User: The target is the bacterial ribonuclease VapC: MTAFVLDASVTAAWLLPDEASEHTRRLYALIRRDEVDPQAPNLWQWECANIIANGVRRGRIPTSSVEGLWSVLEAVRHRVELHELAPAQHKASLAVALDAGLSAYDAGYMWLARSLNLPLLTFDRRLSEAAPACGVRLLDIASL

The starting binder is this antibody Fv: VH: QVQLQESGPGLVKPSETLSLTCTVSGFNVDLYNLHWVRQAPGKGLEWLGVIWQFNLTSYNTPFTSRLTISVDTSKNQFSLKLSSVTAADTAVYYCARSEKRYFSHWGQGTLVTVSS VL: EIVLTQSPDFQSVTPKEKVTITCRASQSVESYLHWYQQKPDQSPKLLIKHASTLVSGIPSRFSGSGSGTDFTLTINSLEAEDAATYYCQQGYQALTTFGQGTKLEIK

A model of the two together, with the target as the first chain:
């Protein structure tokens, strides 16, 4: 069973109408069937909600679709292992942010991937470009 | 090769339901945003609505009470039903695929005439 | 609703001339503005995506420019086969819209 840290940029492909691909649909199905082991910081939940909220604000998501998109997210949310970071761990993730030139939010994903010794799955170019220097492997979604 | 093809009756009586099917090949209906667009004779293009993954739909405002778009993944088809039609619904109907917010592939179109 | 207004509605043109068609949006659509060609009795054909990106297989005489609210389609040396109706389309909102069309005819 493949384990990895799941960045919210990948979950955006399920929530935004122009982002779907064969690989992201397959990933969704694998998570629903417990065939992979996604991990994320608890922030991931807030980021998913924010993707929907911003999508509506920008006119990408019709308001009428919000309830359905929430149901799509809820169908997999219980299968993502969520991590609460203690204050010392947040300070350690700040060091990652400063060293890698990342936002504190992005650094949380990077720090978690390094701490768990798991690859990071992301569509965010800043994260993917910074990962090697942080000692974090990238997961290729096509490998799943 | 990616292909879309509309099918259905060319003549529909007023007050009845217009029903069309788009049969696709070269891609899976689950993975793309699938649209209906129409063009009244001598007029411009009018977007009707979209269906995307998880059977989520969005319809153009004038059609929200009359339009249903649905997908049948087992047949690789999606369909349009427009209820209570009038002569104003006479048009060429296109199915189209989008990704990245533009219409990359279109069906050839089918004329539907609403007449007594 | 985002309204797209094209100009001109009609233009009669001579082969090899430069042709410019404009599309103005009622609010910013950023770069989510696309151009289509439609010949009589045919479905629309995508020419330009994201304001300025030429679609593979489209002749290089076609180009697009603009962002925000003001966009231009240019044909640099018109050919007879370019006689068609041209539409802009915004994909900025889920409620997508088309311009009213610009018909080009050959003199």
């Amino acid at each position: 069973m493949t384990a990895f840290v799941l960045d919210a940029s990948v979950t955006a492909a399920w929530l935004l109408p122009d982002e779907a691909s064969e690989h992201t649909r397959r990933l969704y199905a694998l998570i629903r069937r417990d065939e992979v082991d996604p991990q994320a910081p608890n922030l991931w939940q807030w980021e998913c909600a924010n993707i929907i909220a911003n999508g509506v604000r920008r006119g990408r998501i019709p308001t009428s679709s919000v309830e359905g998109l929430w149901s799509v997210l809820e169908a997999v949310r219980h299968r993502v292992e969520l991590h609460e970071l203690a204050p010392a761990q947040h300070k350690a993730s700040l060091a990652v942010a400063l060293d890698a030139g990342l936002s504190a939010y992005d650094a949380g994903y990077m720090w978690l991937a390094r701490s768990l010794n798991l690859p990071l799955l992301t569509f965010d170019r800043r994260l993917s470009e910074a990962a090697p220097a942080c000692g974090v492997r990238l997961l290729d979604i096509a490998s799943l | 090769q990616v292909q879309l093809q509309e099918s259905g009756p060319g003549l529909v009586k007023p007050s009845e339901t217009l029903s069309l099917t788009c049969t696709v090949s070269g891609f899976n209906v689950d993975l793309y945003n699938l649209h209906w667009v129409r063009q009244a004779p001598g007029k411009g293009l009018e977007w009707l609505g979209v269906i995307w993954q998880f059977n989520l739909t969005s319809y153009n405002t004038p059609f929200t009470s009359r339009l249903t778009i649905s997908v049948d993944t087992s047949k690789n088809q999606f369909s349009l039903k427009l209820s209570s039609v009038t002569a104003a619904d006479t048009a060429v109907y296109y199915c189209a695929r989008s990704e990245k917010r533009y219409f990359s592939h279109w069906g050839q179109g089918t004329l539907v005439t609403v007449s007594s | 609703e985002i309204v797209l207004t094209q100009s001109p509605d009609f233009q009669s043109v001579t082969p090899k001339e430069k042709v410019t068609i404009t599309c103005r949006a009622s609010q910013s659509v950023e770069s989510y503005l696309h151009w289509y060609q439609q010949k009589p009795d045919q479905s629309p054909k995508l020419l330009i995506k994201h304001a300025s990106t030429l679609v593979s297989g489209i002749p290089s005489r076609f180009s697009g420019s603009g962002s925000g609210t003001d966009f231009t389609l240019t044909i640099n040396s018109l050919e007879a086969e370019d006689a068609a109706t041209y539409y802009c389309q915004q994909g900025y909102q889920a409620l997508t819209t088309f311009g009213q069309g610009t018909k080009l005819e050959i003199k």

Where do they meet?

Expert: All structures and binding changes here are computed predictions, not experimental observations. Binder residues carry H: or L: for the heavy or light chain, target residues have no prefix, and numbering is sequential along each chain.

CDR-H2 covers a largely helical surface. H:F54 lies against W14, R25, Y28 and V72, H:L56 against G68 and L69, and H:W52 against P17, P62 and S65, while H:Q53 hydrogen-bonds to the backbone of A13 and W14. CDR-H1 reaches P17, E22 and R25, and CDR-H3 and CDR-L3 meet the loops around D18 and R60.

User: What does H:L56F do?

Expert: The modelled interface deteriorates. Leucine rests on the helix at G68 and L69, where glycine's lack of a side chain allows a close approach. The mutant cannot be placed reliably, but a rigid ring may be too bulky there. The starting design remains the current lead.

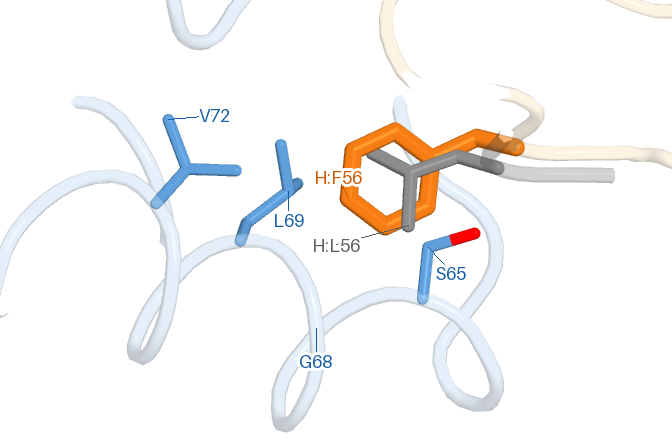
H:L56F near S65, G68, L69 and V72, with the old side chain gray, the new one orange and target residues blue. Dashes in these pictures mark polar contacts in a single prediction; the description keeps to bonds found in a majority of the models.

User: And H:L31S/H:F54Y/H:L56I?

Expert: This time the modelled interface deteriorates sharply. Serine shortens the CDR-H1 side chain that lay along E22 and R25, tyrosine adds a hydroxyl near W14 and V72, and isoleucine moves the branch point beside G68. No dependable pose emerges, and the blame cannot be divided from this mutant alone.

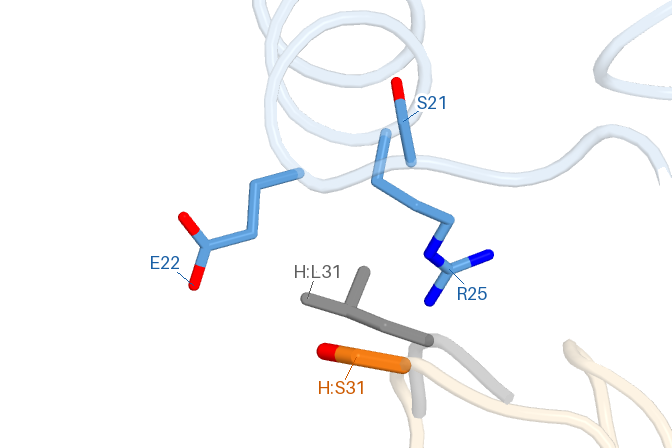
H:L31S beside S21, E22 and R25, with the mutant overlaid on the earlier pose.

User: How does H:N33R fare?

Expert: It brings a large deterioration in the modelled interface. This CDR-H1 asparagine hydrogen-bonds to the backbone of P17. Arginine is probably too long to make the same bond, though its placement is uncertain.

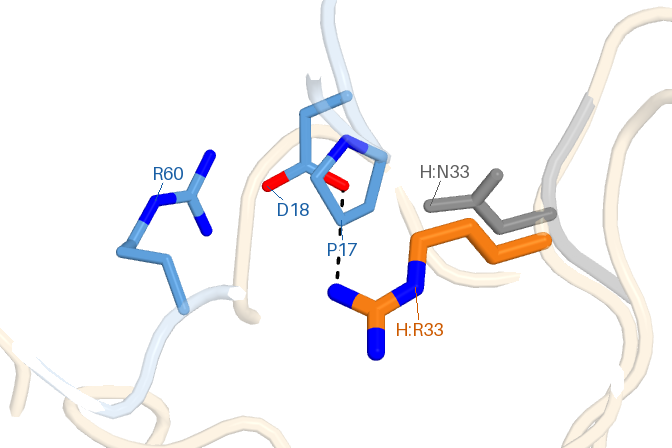
H:N33R with P17, D18 and R60.

User: What about H:N33Y/H:F54P/H:R101S?

Expert: The modelled interface deteriorates. The mutant replaces the amide bonded to P17, the aromatic ring against W14 and Y28, and the CDR-H3 arginine that forms a salt bridge with D18. Any of these could matter, and there is no trustworthy structure to separate them.

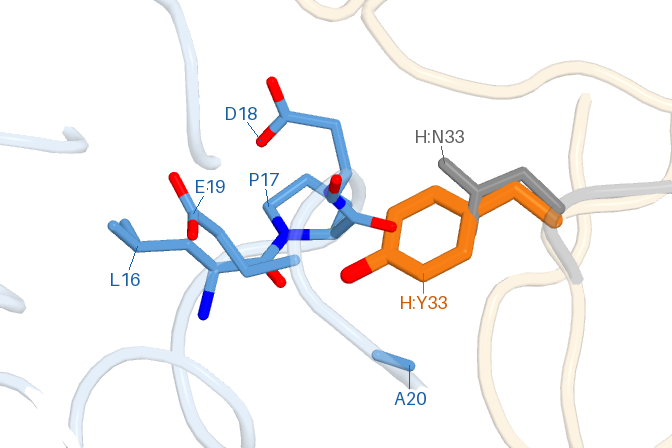
H:N33Y beside the stretch from L16 to A20, superimposed on the earlier pose.

User: What happens with H:S58Y?

Expert: The modelled interface improves, making this mutant the current lead. Serine and tyrosine both contact P62 from CDR-H2. Aromatic rings often sit well against proline, which may help in this setting, although the unchanged partner leaves the cause open.

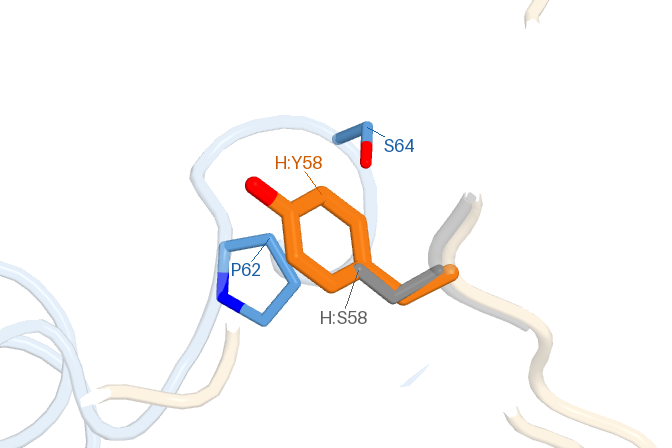
H:S58Y with P62 and S64.

User: From there, what does H:F54Y/H:Y58N/L:Y92R do?

Expert: The modelled interface deteriorates badly. H:F54 gains a hydroxyl, the ring against P62 becomes a small amide, and a CDR-L3 tyrosine that grazed R58 and R60 turns into a positively charged residue. The new contacts are unresolved, as is each mutation's share.

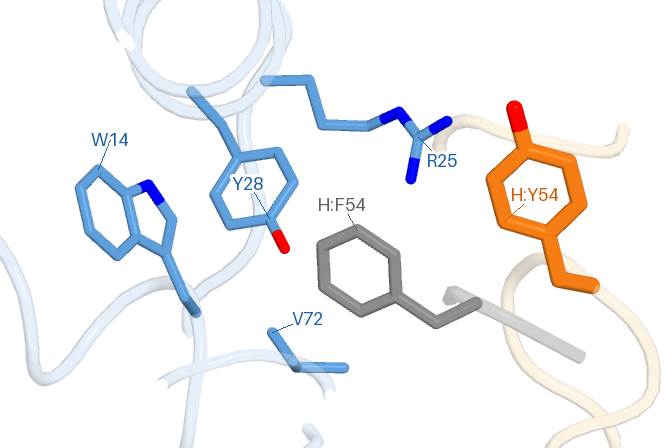
H:F54Y among W14, R25, Y28 and V72, with the mutant laid over the earlier pose.

User: And H:W52Y?

Expert: A steep deterioration of the modelled interface follows. In the current lead, tryptophan spans P17 and P62, prolines from separate target loops. Tyrosine's single ring plausibly cannot cover both, though the mutant's geometry is unsettled.

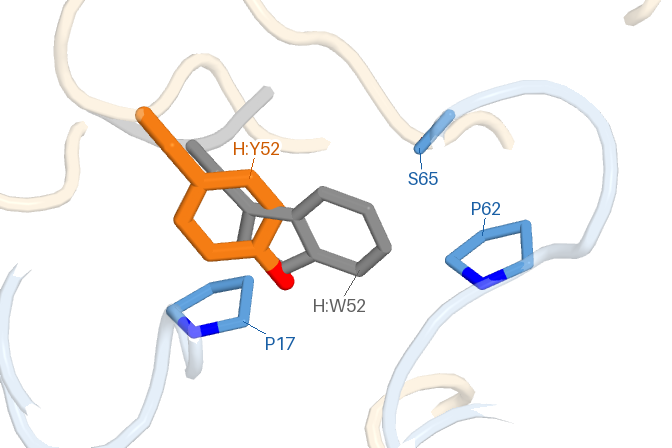
H:W52Y with P17, P62 and S65.

User: What does H:F54Y do alone?

Expert: The modelled interface deteriorates greatly. Phenylalanine nestles among W14, Y28 and V72, and an added hydroxyl might crowd this hydrophobic patch or be buried without a partner. No reliable pose confirms that, but this mutation could account for much of the loss in both earlier combinations containing it.

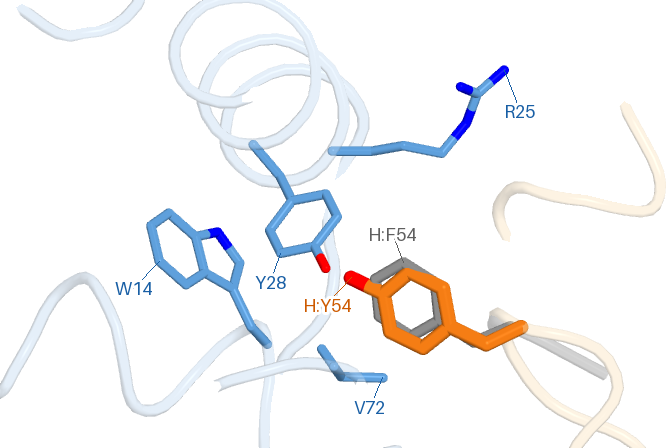
H:F54Y with W14, R25, Y28 and V72.

User: How about H:N33R, now with H:Y58 present?

Expert: Again the modelled interface deteriorates severely. The asparagine still bonds to the P17 backbone in the current lead, and arginine again yields no clear arrangement. The apparent preference for a short polar side chain holds in both backgrounds.

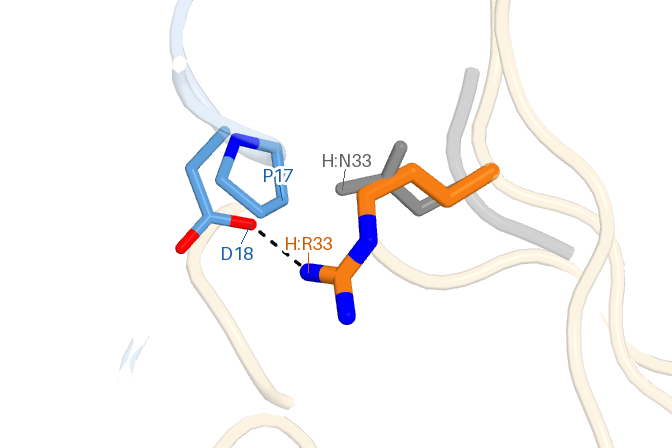
H:N33R beside P17 and D18.

User: What comes of H:Y58Q?

Expert: The modelled interface deteriorates by a wide margin. A flexible, polar glutamine may be a poor substitute for the ring against nonpolar P62, but where it settles is unclear.

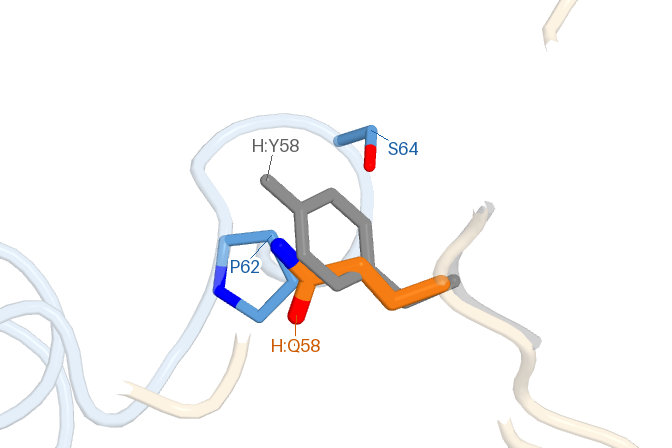
H:Y58Q near P62 and S64, overlaid on the earlier pose.

User: And H:Y58I?

Expert: With isoleucine, the modelled interface deteriorates. The new side chain still touches P62, but H:W52 loses that proline and meets L69, while H:D30 gains a backbone hydrogen bond to R25. Branching close to the backbone may disturb the neighbouring packing.

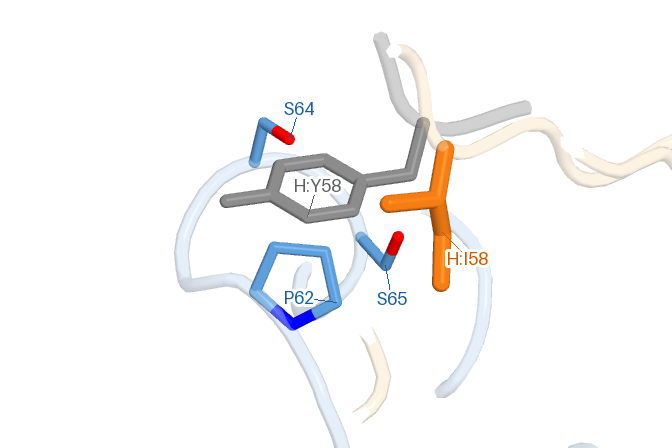
H:Y58I with P62, S64 and S65.

User: What does H:Y58F/L:Y92R/L:Q93I give?

Expert: The modelled interface improves, and all three mutations pass into the current lead. H:F58 keeps the P62 contact without a hydroxyl. In CDR-L3, L:I93 lies against G59 as glutamine did, and L:R92 skims R58 and G59 where tyrosine skimmed R58 and R60.

Elsewhere, H:Q53 gains packing against W14, H:R101 stops packing against D18, and the salt bridge from L:E30 to R58 disappears. These mixed changes do not single out any one mutation for credit.

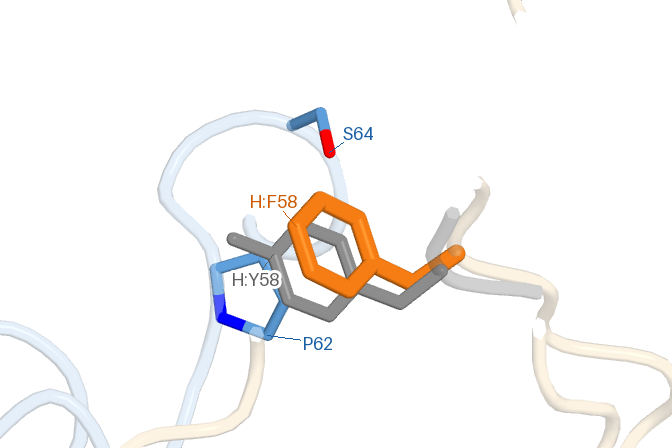
H:Y58F beside P62 and S64.

User: What about H:K100D?

Expert: It improves the modelled interface and becomes the current lead. Both lysine and aspartate at this CDR-H3 position only brush D18, so the contacts do not explain the gain. One possibility is that reversing the charge eases repulsion between neighbouring H:R101 and the target's R60.

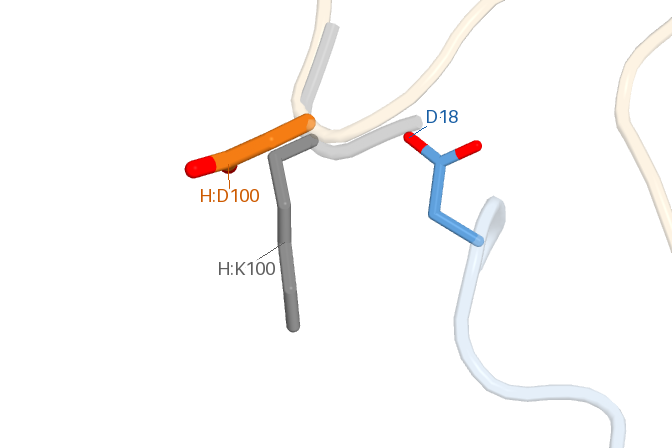
H:K100D with D18.

User: How does H:L56A compare?

Expert: Here the modelled interface deteriorates. Alanine loses leucine's hold on G68 and L69 and finds no lasting contact, although H:W52 picks up P17. Since phenylalanine also fared worse, a medium-sized aliphatic side chain seems to fit this helix.

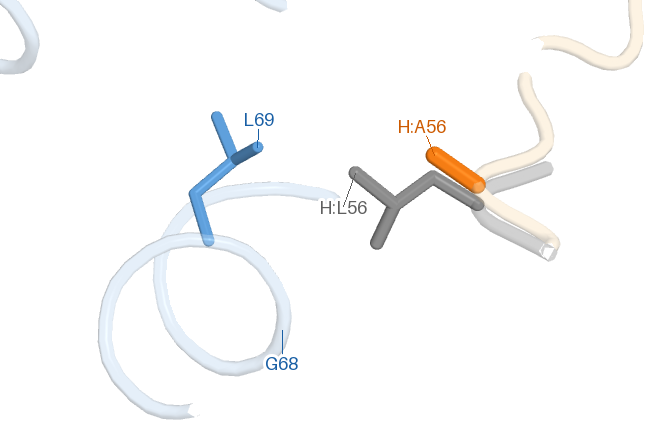
H:L56A beside G68 and L69.

User: And H:F58A?

Expert: The modelled interface holds about level, so the current lead keeps H:F58. Alanine still reaches P62, H:W52 gains P17, and H:T57 adds a backbone hydrogen bond to S65. A ring is therefore dispensable in this background, perhaps because a small residue lets the loop settle differently.

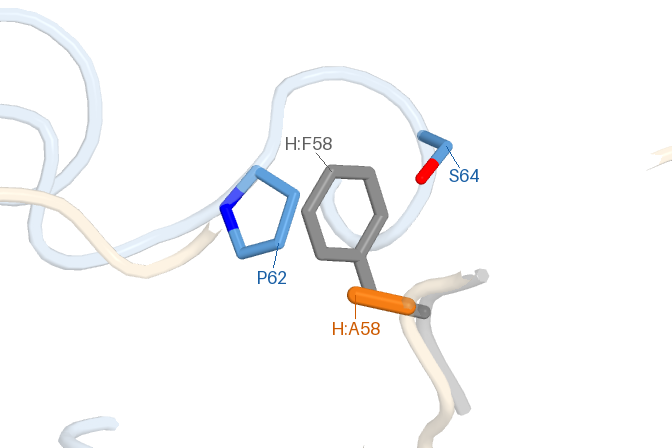
H:F58A with P62 and S64.

User: What does L:I93T change?

Expert: It leaves the modelled interface essentially unchanged and is not carried forward. Threonine touches G59 more lightly than isoleucine, while L:R92 gains a hydrogen bond to the R58 backbone. The two effects may cancel.

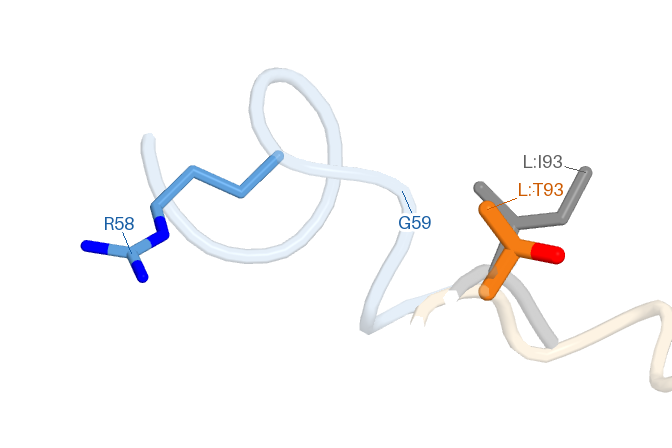
L:I93T beside R58 and G59.

User: Which design comes out best overall?

Expert: The one carrying H:S58F/H:K100D/L:Y92R/L:Q93I relative to the start: VH: QVQLQESGPGLVKPSETLSLTCTVSGFNVDLYNLHWVRQAPGKGLEWLGVIWQFNLTFYNTPFTSRLTISVDTSKNQFSLKLSSVTAADTAVYYCARSEDRYFSHWGQGTLVTVSS VL: EIVLTQSPDFQSVTPKEKVTITCRASQSVESYLHWYQQKPDQSPKLLIKHASTLVSGIPSRFSGSGSGTDFTLTINSLEAEDAATYYCQQGRIALTTFGQGTKLEIK

Its modelled interface is greatly improved over the starting one and is predicted with confidence.

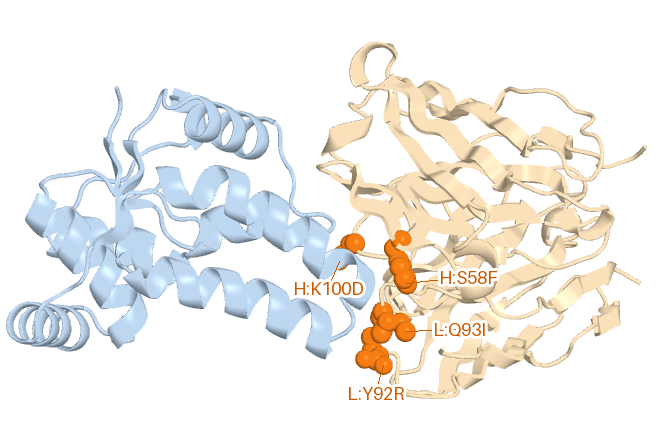
The whole final complex, with the target pale blue, the binder pale orange and side chains that differ from the start as orange spheres.

User: So what does this target want from a binder?

Expert: The predictions favor a hydrophobic CDR-H2 core: the broad ring of H:W52 at P62 and S65, hydroxyl-free H:F54 among W14, Y28 and V72, and medium-sized H:L56 on G68 and L69. Around it, the best design keeps H:L31 along E22 and R25, the short amide of H:N33 now bonded to D18, and hydrogen bonds from H:Q53 and L:A94 to the target backbone, though those last two residues are never varied.

Facing P62, an aromatic residue at H:58 does well, and alanine matches phenylalanine in the final background. Aspartate is preferred over lysine at H:100, while L:93 accepts isoleucine or threonine. For predicted binding, avoid tyrosine at H:52 or H:54, arginine at H:33, phenylalanine or alanine at H:56, and glutamine or isoleucine at H:58.